The site considered here, on the F-ATPase delta subunit from Pteriomorphia, posed a problem of mixed chemistry. Its strands and loops placed aliphatic side chains among hydroxyl groups, amides and charges, so a binder had to cover nonpolar surface without stranding polar groups away from water.

Target sequence: MANLIRRSARIPSLVGQCSRVSTLHHQQKRGYADAVNLTFTMASPNKVFFKDEVIKQVNVPTINGVFGILPQHVPTLAVLQPGVVSVVVNDSETKNIFASSGSLTVNPDGSVHILAEEACDVADLDVSEAREAMSKAQHARDAAVEAVDKAEFQIEVDAYEAILKSVETK

Starting sequence of the helical, 77-residue minibinder: GLTSEEAREGWDRELESYRGKLGSRRVDRLIEFQRAYFAMKDDPSEETVERVARIVEARYNRKAAEKIRKEYPIKSQ

Backbone model:
């Protein structure tokens, strides 16, 4: 079971070399760089929040619970639950992105993708826009004839309601 | 471990298992977009980028589709 991770592991001093450690000095997408790095992409159809960025961890609300994804996580798929995706970029920076629905995939190469149907950076949330979007979803739900369509719009309403609550409670 | 193709076949199978819980329409949408997205990510070409852009335009609007084209520029090879 010993593999590329064990053969490549060298931990230089954190003080002078960690951030400049040339995990990137070799240009190939070899397992060494991928094995110690978590490469993360998060996108919705109209915005790319992260594109192939190296992060420390991401915490993802899924219908099966909250998944904490670290480097070397096993390949997996999960379906998002509406909530806040917490992206720990480094020891001092965490970004919070609200996502309504979508999928989380952890690829065999160690890269992680969140493809959300709707998402917004919580820090950039416009309460007015969220209320307007919720009102539009409520109207679409009420106008829909089929129960399946009503249920889909209700999920959208619930997602915007969760967004508005997150702004109120912080 | 798994190859990328084996992983993606497993993901399709797992998404299919959610039809009872999420409904067939939502599962179809997730599978379609995920397949198109990874095809574009693996090989950003006129065909793969435009497939994603058309899905985005149909589900959202033309401005959103144009953002996809800007974010995933086609590599001429």
């Amino acid at each position: 079971m010993a593999n590329l991770i064990r053969r490549s592991a060298r931990i230089p001093s954190l003080v002078g070399q960690c951030s400049r450690v040339s995990t990137l000095h070799h240009q190939q997408k070899r397992g060494y760089a991928d094995a110690v790095n978590l490469t993360f992409t998060m996108a919705s159809p109209n915005k790319v929040f992260f594109k192939d960025e190296v992060i420390k961890q991401v915490n993802v609300p899924t219908i099966n619970g909250v998944f904490g994804i670290l480097p070397q996580h096993v390949p997996t798929l999960a379906v998002l639950q509406p909530g806040v995706v917490s992206v720990v970029v480094n020891d001092s920076e965490t970004k919070n992105i609200f996502a309504s629905s979508g999928s989380l995939t952890v690829n065999p190469d160690g890269s992680v993708h969140i493809l959300a149907e709707e998402a917004c950076d919580v820090a950039d949330l416009d309460v007015s826009e969220a209320r307007e979007a919720m009102s539009k979803a409520q109207h679409a739900r009420d106008a829909a004839v089929e129960a399946v369509d009503k249920a889909e719009f209700q999920i959208e309403v619930d997602a915007y309601e969760a967004i508005l609550k997150s702004v109120e409670t912080k | 471990g798994l190859t990328s193709e084996e992983a993606r076949e497993g993901w399709d199978r797992e998404l299919e298992s959610y039809r009872g819980k999420l409904g067939s329409r939502r599962v179809d949408r997730l599978i379609e977009f995920q397949r198109a997205y990874f095809a574009m990510k693996d090989d950003p070409s006129e065909e793969t980028v435009e497939r994603v852009a058309r899905i985005v335009e149909a589900r959202y609007n033309r401005k959103a589709a144009e953002k996809i084209r800007k974010e995933y520029p086609i590599k001429s090879q």

All structures and changes in binding were computed, not measured. Each mutant was made from, and compared with, the best design so far, termed the reference. Changes always refer to binder residues.

## Mutant 1

L15E, R25K, F38Y and V56L altered residues that met target L77, D149, H113 and P45, respectively. The mutant was predicted to associate less readily than the starting design. It could not be placed reliably on the target, leaving the cause unresolved.

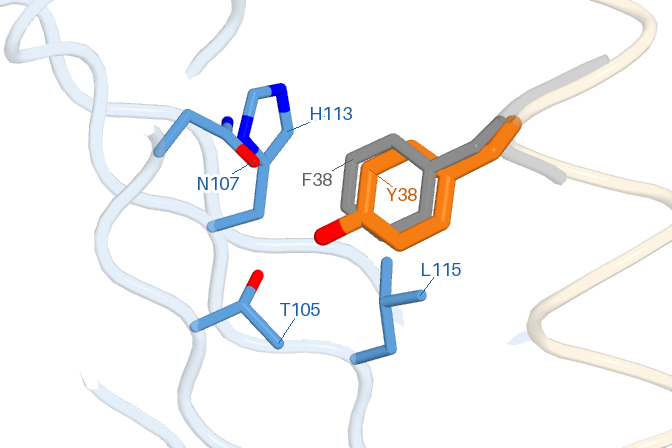
F38Y near target T105, H113 and L115, with the old side chain gray, the new one orange and target residues blue. Throughout, dashed lines are the polar contacts of just the one model drawn; only those that persist from model to model count as bonds in the text.

## Mutant 2

Y37F removed the hydroxyl from a helix 2 ring lying against target H113 and L115. So changed, the binder was expected to bind far more strongly, and it became the reference. F37 contacted target T41, A43 and L115, while binder K41 gained hydrogen bonds to target T41 and H113. Without a hydroxyl to desolvate, the ring probably settled better against this largely nonpolar patch.

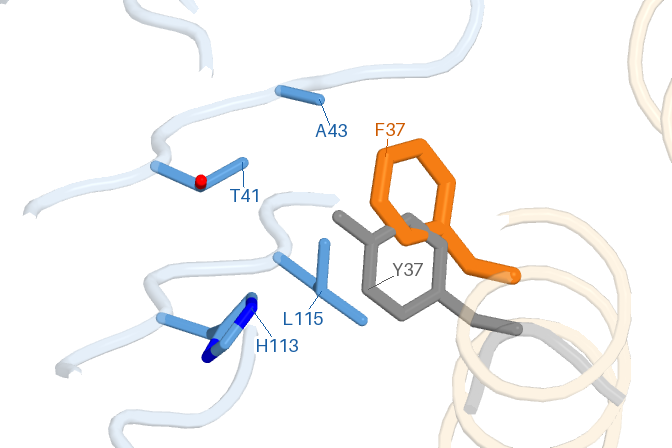
Y37F with target T41, A43, H113 and L115.

## Mutant 3

W11R and Y18Q replaced two helix 1 aromatics, the first touching target L77, T105, V106 and N107, the second I63 and V79. Predicted binding improved, and both changes were carried forward. R11 retained only target T105, whereas Q18 kept both partners. Binder E14, L30 and F38 gained contacts, suggesting a favorable resettling, although neither change could be credited alone.

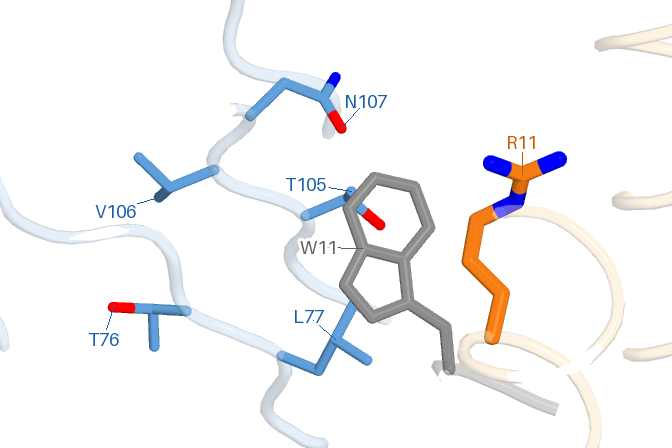
W11R with target L77, T105, V106 and N107.

## Mutant 4

L22E changed a residue grazing target V79 and S101, and E71L one resting on target V48 and K51. The mutant was predicted to associate far less readily than the reference. No dependable model emerged; a charge beside nonpolar V79 was one possible cause.

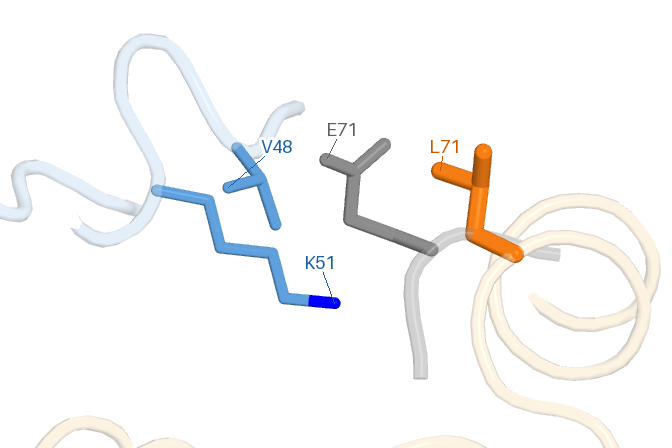
E71L with target V48 and K51.

## Mutant 5

R29M, L30F, K41E and Y72W were combined. R29 and K41 had formed salt bridges with target E117 and D52; L30 had touched target S101, G102 and E117, and Y72 target K51. This binder was expected to bind far less strongly. Its placement was uncertain, but removing both positive charges from acidic partners plausibly contributed.

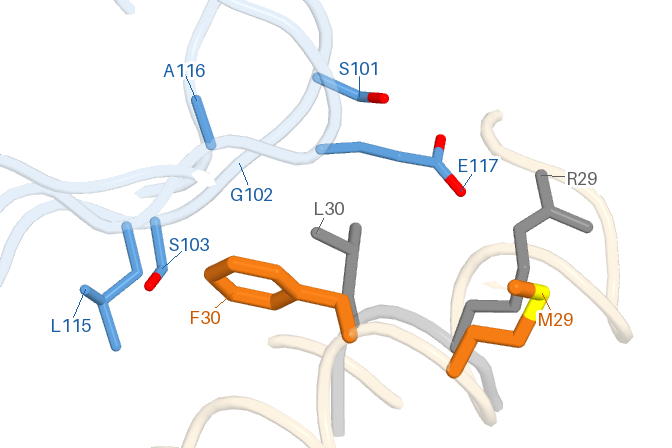
L30F and R29M with target S101, G102 and E117.

## Mutant 6

E14V and L22I altered helix 1, where E14 lay on target L77 and A78 and L22 skimmed V79 and S101. Computed binding persisted essentially unchanged, and the reference was retained. V14 kept the same partners and I22 rested on target V79, suggesting that the charge at position 14 was dispensable.

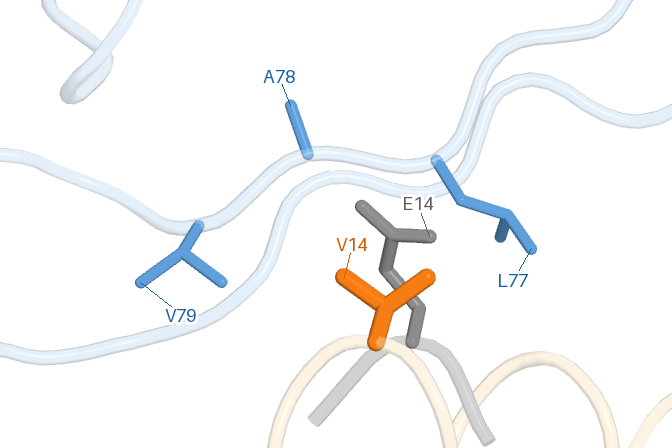
E14V with target L77, A78 and V79.

## Mutant 7

K41R changed the lysine contacting target D52 and H113, while A64L enlarged a helix 4 residue against target N46. The mutant was predicted to associate far less readily. No reliable complex was obtained, but because charge was conserved, crowding at either position seemed plausible.

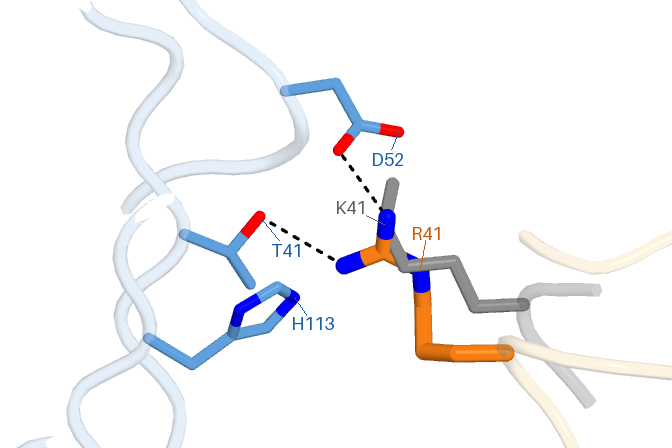
K41R with target T41, D52 and H113.

## Mutant 8

L22Y put an aromatic ring where leucine had brushed target V79 and S101. With this change, the binder was expected to bind far less strongly. Y22 reached target V79 and I155, added contacts that did not explain the result.

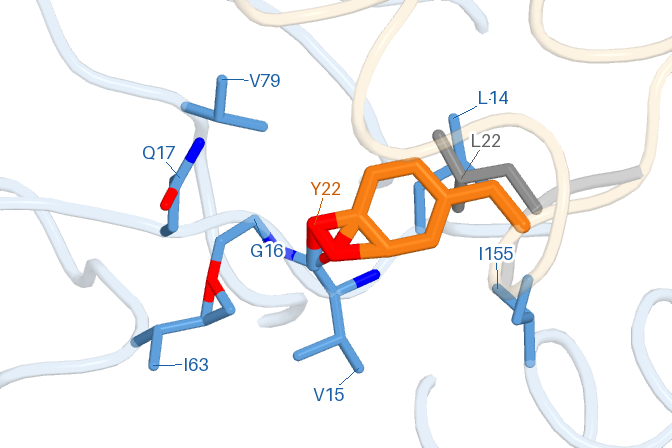
L22Y with target I63, V79 and I155.

## Mutant 9

E71Y replaced a residue touching target V48 and hydrogen bonded through its backbone to K51; P73I replaced a loop proline without a persistent partner. Predicted binding deteriorated sharply. The complex was poorly defined, so bulk at position 71 and lost loop rigidity remained conjectures.

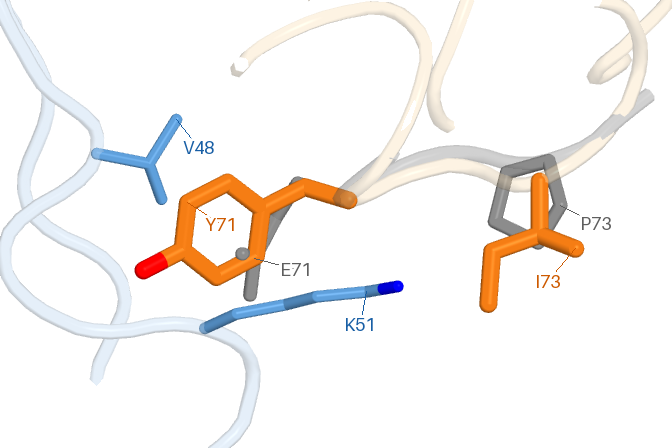
E71Y and P73I with target V48 and K51.

## Mutant 10

E14Y and K41Y replaced residues contacting target L77 and A78, and D52 and H113, respectively. The mutant was predicted to associate far less readily. The binder shifted, with Y14 keeping its partners but Y41 holding none. Loss of the lysine's interactions may have displaced helix 2.

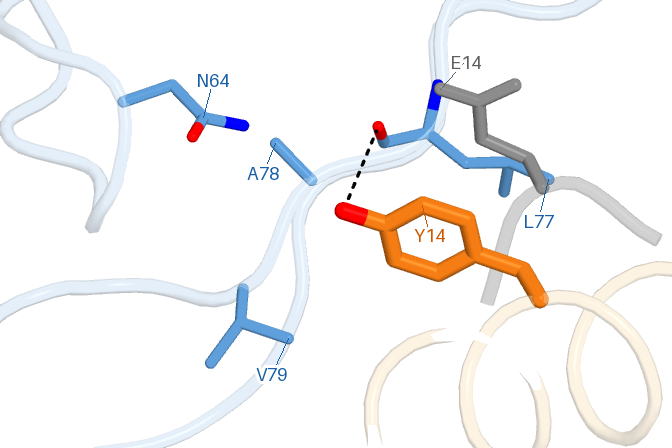
E14Y with target N64, L77, A78 and V79.

## Mutant 11

E14L, over target L77 and A78, accompanied R59A, which shortened a helix 3 residue at the edge of target P45. The resulting binder was expected to bind far less strongly. Without a trustworthy structure, the two effects could not be separated.

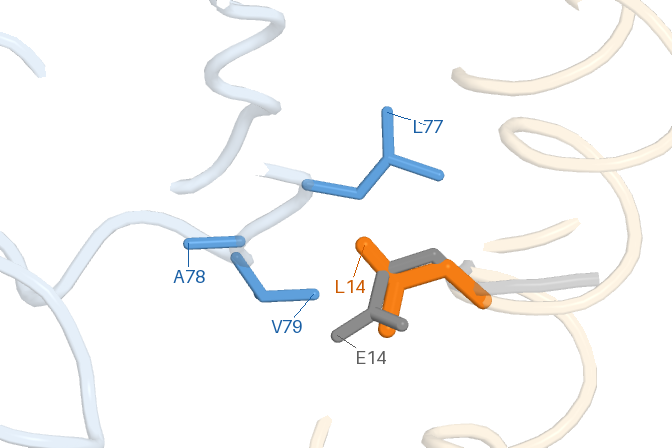
E14L with target L77, A78 and V79.

## Mutant 12

K21R, F33L, F37L and K41V were made together. K21 had grazed target I63, the phenylalanines had covered target T41, A43, S44, P45 and L115, and K41 had met D52 and H113. Modelled binding deteriorated greatly. No convincing arrangement was found, but smaller side chains may have left the strands poorly covered.

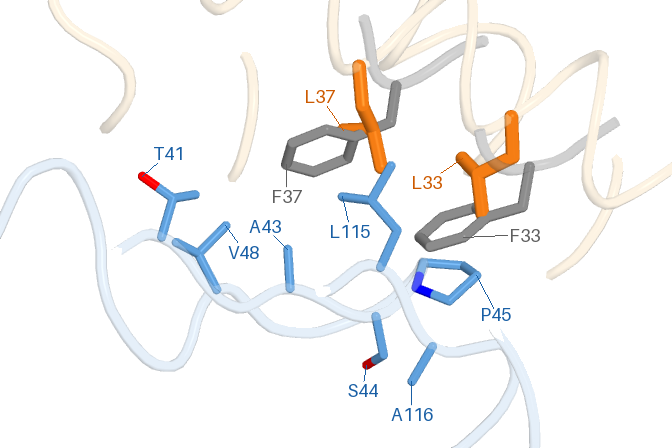
F37L and F33L with target T41, A43, P45 and L115.

## Mutant 13

R26Y replaced a helix 2 arginine that hydrogen bonded to target S101 and paired with E117. The mutant was predicted to associate far less readily. Although its position was unresolved, tyrosine could not supply the salt bridge, the likely reason for the loss.

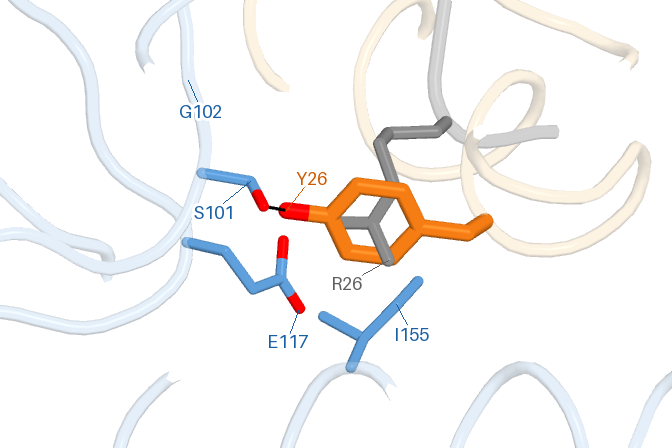
R26Y with target S101, G102 and E117.

## Mutant 14

A7Q lengthened a helix 1 residue lacking a stable contact, and E71Q neutralized the glutamate beside target V48 and K51. The binder was expected to bind more strongly and became the reference. Q7 brushed target N107, while Q71 kept V48 and the backbone hydrogen bond to K51. These small differences did not clearly explain the gain.

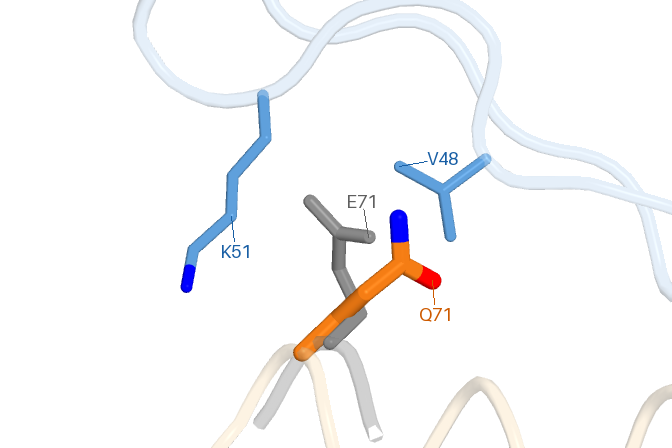
E71Q with target V48 and K51.

## Mutant 15

G10S, E14Q, L30F and A64L were combined. G10 had skimmed target L77, E14 had touched L77 and A78, L30 had covered S101, G102 and E117, and A64 had met N46. Predicted binding deteriorated steeply, and no secure model resulted. L30F and A64L had each appeared in earlier losses, hinting at limited room, though neither was tested alone.

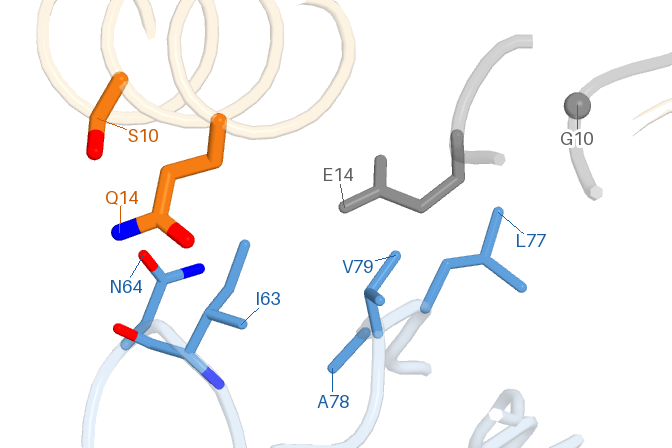
E14Q and G10S with target L77, A78 and V79.

## Mutant 16

Y60R replaced a helix 3 ring resting on target N46. The mutant was predicted to associate far less readily. R60 made no lasting contact, suggesting that a flexible, charged chain could not substitute for the flat aromatic surface.

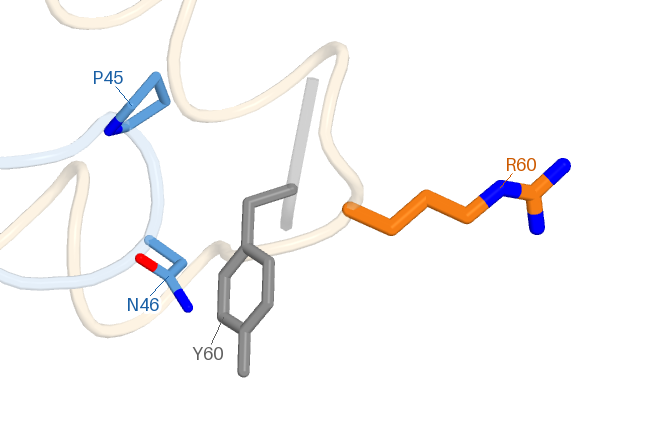
Y60R with target P45 and N46.

## Mutant 17

Q7E, E14I, R59Q and I68Y were introduced together. Q7 and I68 had lightly touched target N107 and V48, E14 had lain on L77 and A78, and R59 on P45. This binder was expected to bind more strongly, and all four changes were kept. E7 reached target P108, I14 spanned L77, A78 and V79, and Q59 retained P45. Y68 contacted target P45 and V48 and hydrogen bonded to the S44 backbone. Broader nonpolar coverage and the new bond were plausible, though unseparated, contributors.

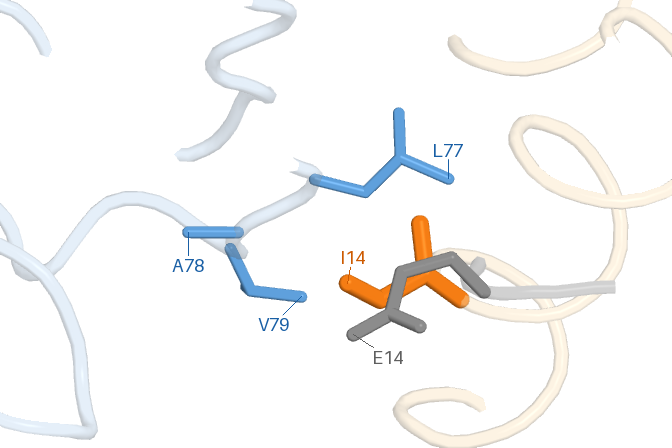
E14I with target L77, A78 and V79.

## Mutant 18

I14A, Q34N, F38Y and Y68W were combined. I14 had covered target L77 to V79, Q34 had met S103 and L115, F38 had touched T105, H113 and L115, and Y68 had engaged S44, P45 and V48. Computed binding deteriorated greatly. A14 only grazed target V79, whereas N34, Y38 and W68 hydrogen bonded to target S103, H113 and the P45 backbone, respectively. Those bonds apparently did not offset the lost nonpolar packing.

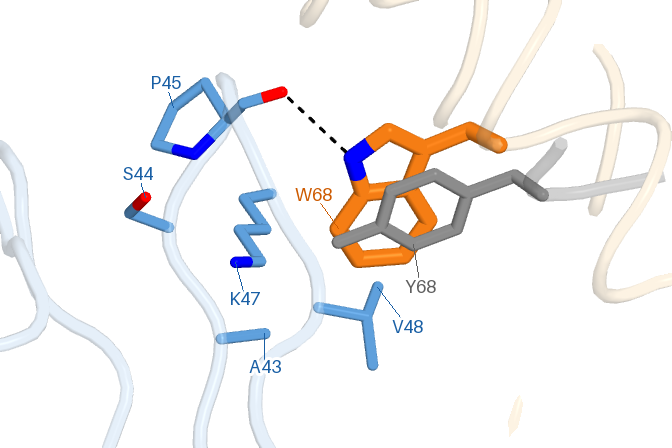
Y68W with target A43, S44, P45 and V48.

## Requirements of the site

Mutant 17 was the best design overall and was predicted to bind far more strongly than the start. It carried A7E, W11R, E14I, Y18Q, Y37F, R59Q, I68Y and E71Q.

Final sequence: GLTSEEEREGRDRILESQRGKLGSRRVDRLIEFQRAFFAMKDDPSEETVERVARIVEAQYNRKAAEKYRKQYPIKSQ

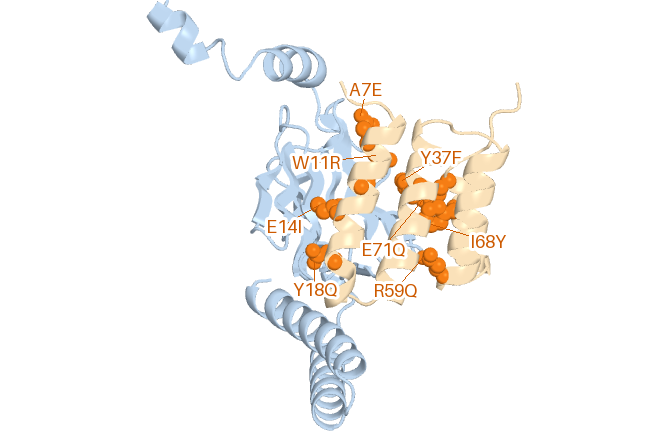
The final complex, with the target pale blue, the binder pale orange and side chains differing from the start as orange spheres.

The predictions favored an interface centered on binder helix 2. Phenylalanines at 33, 37 and 38 surrounded target L115, with phenylalanine clearly preferred to tyrosine at 37. Polar residues bordered this core: binder R26 and R29 paired with target E117, Q34 bonded to S103, and K41 lay against H113. On either side, the favored design placed isoleucine at 14 over target L77 to V79, and tyrosines at 60 and 68 around target P45.

The clearest changes to avoid were tyrosine at 22 or 26 and arginine at 60. With less certainty, since these changes came only in combinations, the predictions also favored keeping lysine at 41, avoiding extra bulk at 30 and 64, and leaving position 71 polar.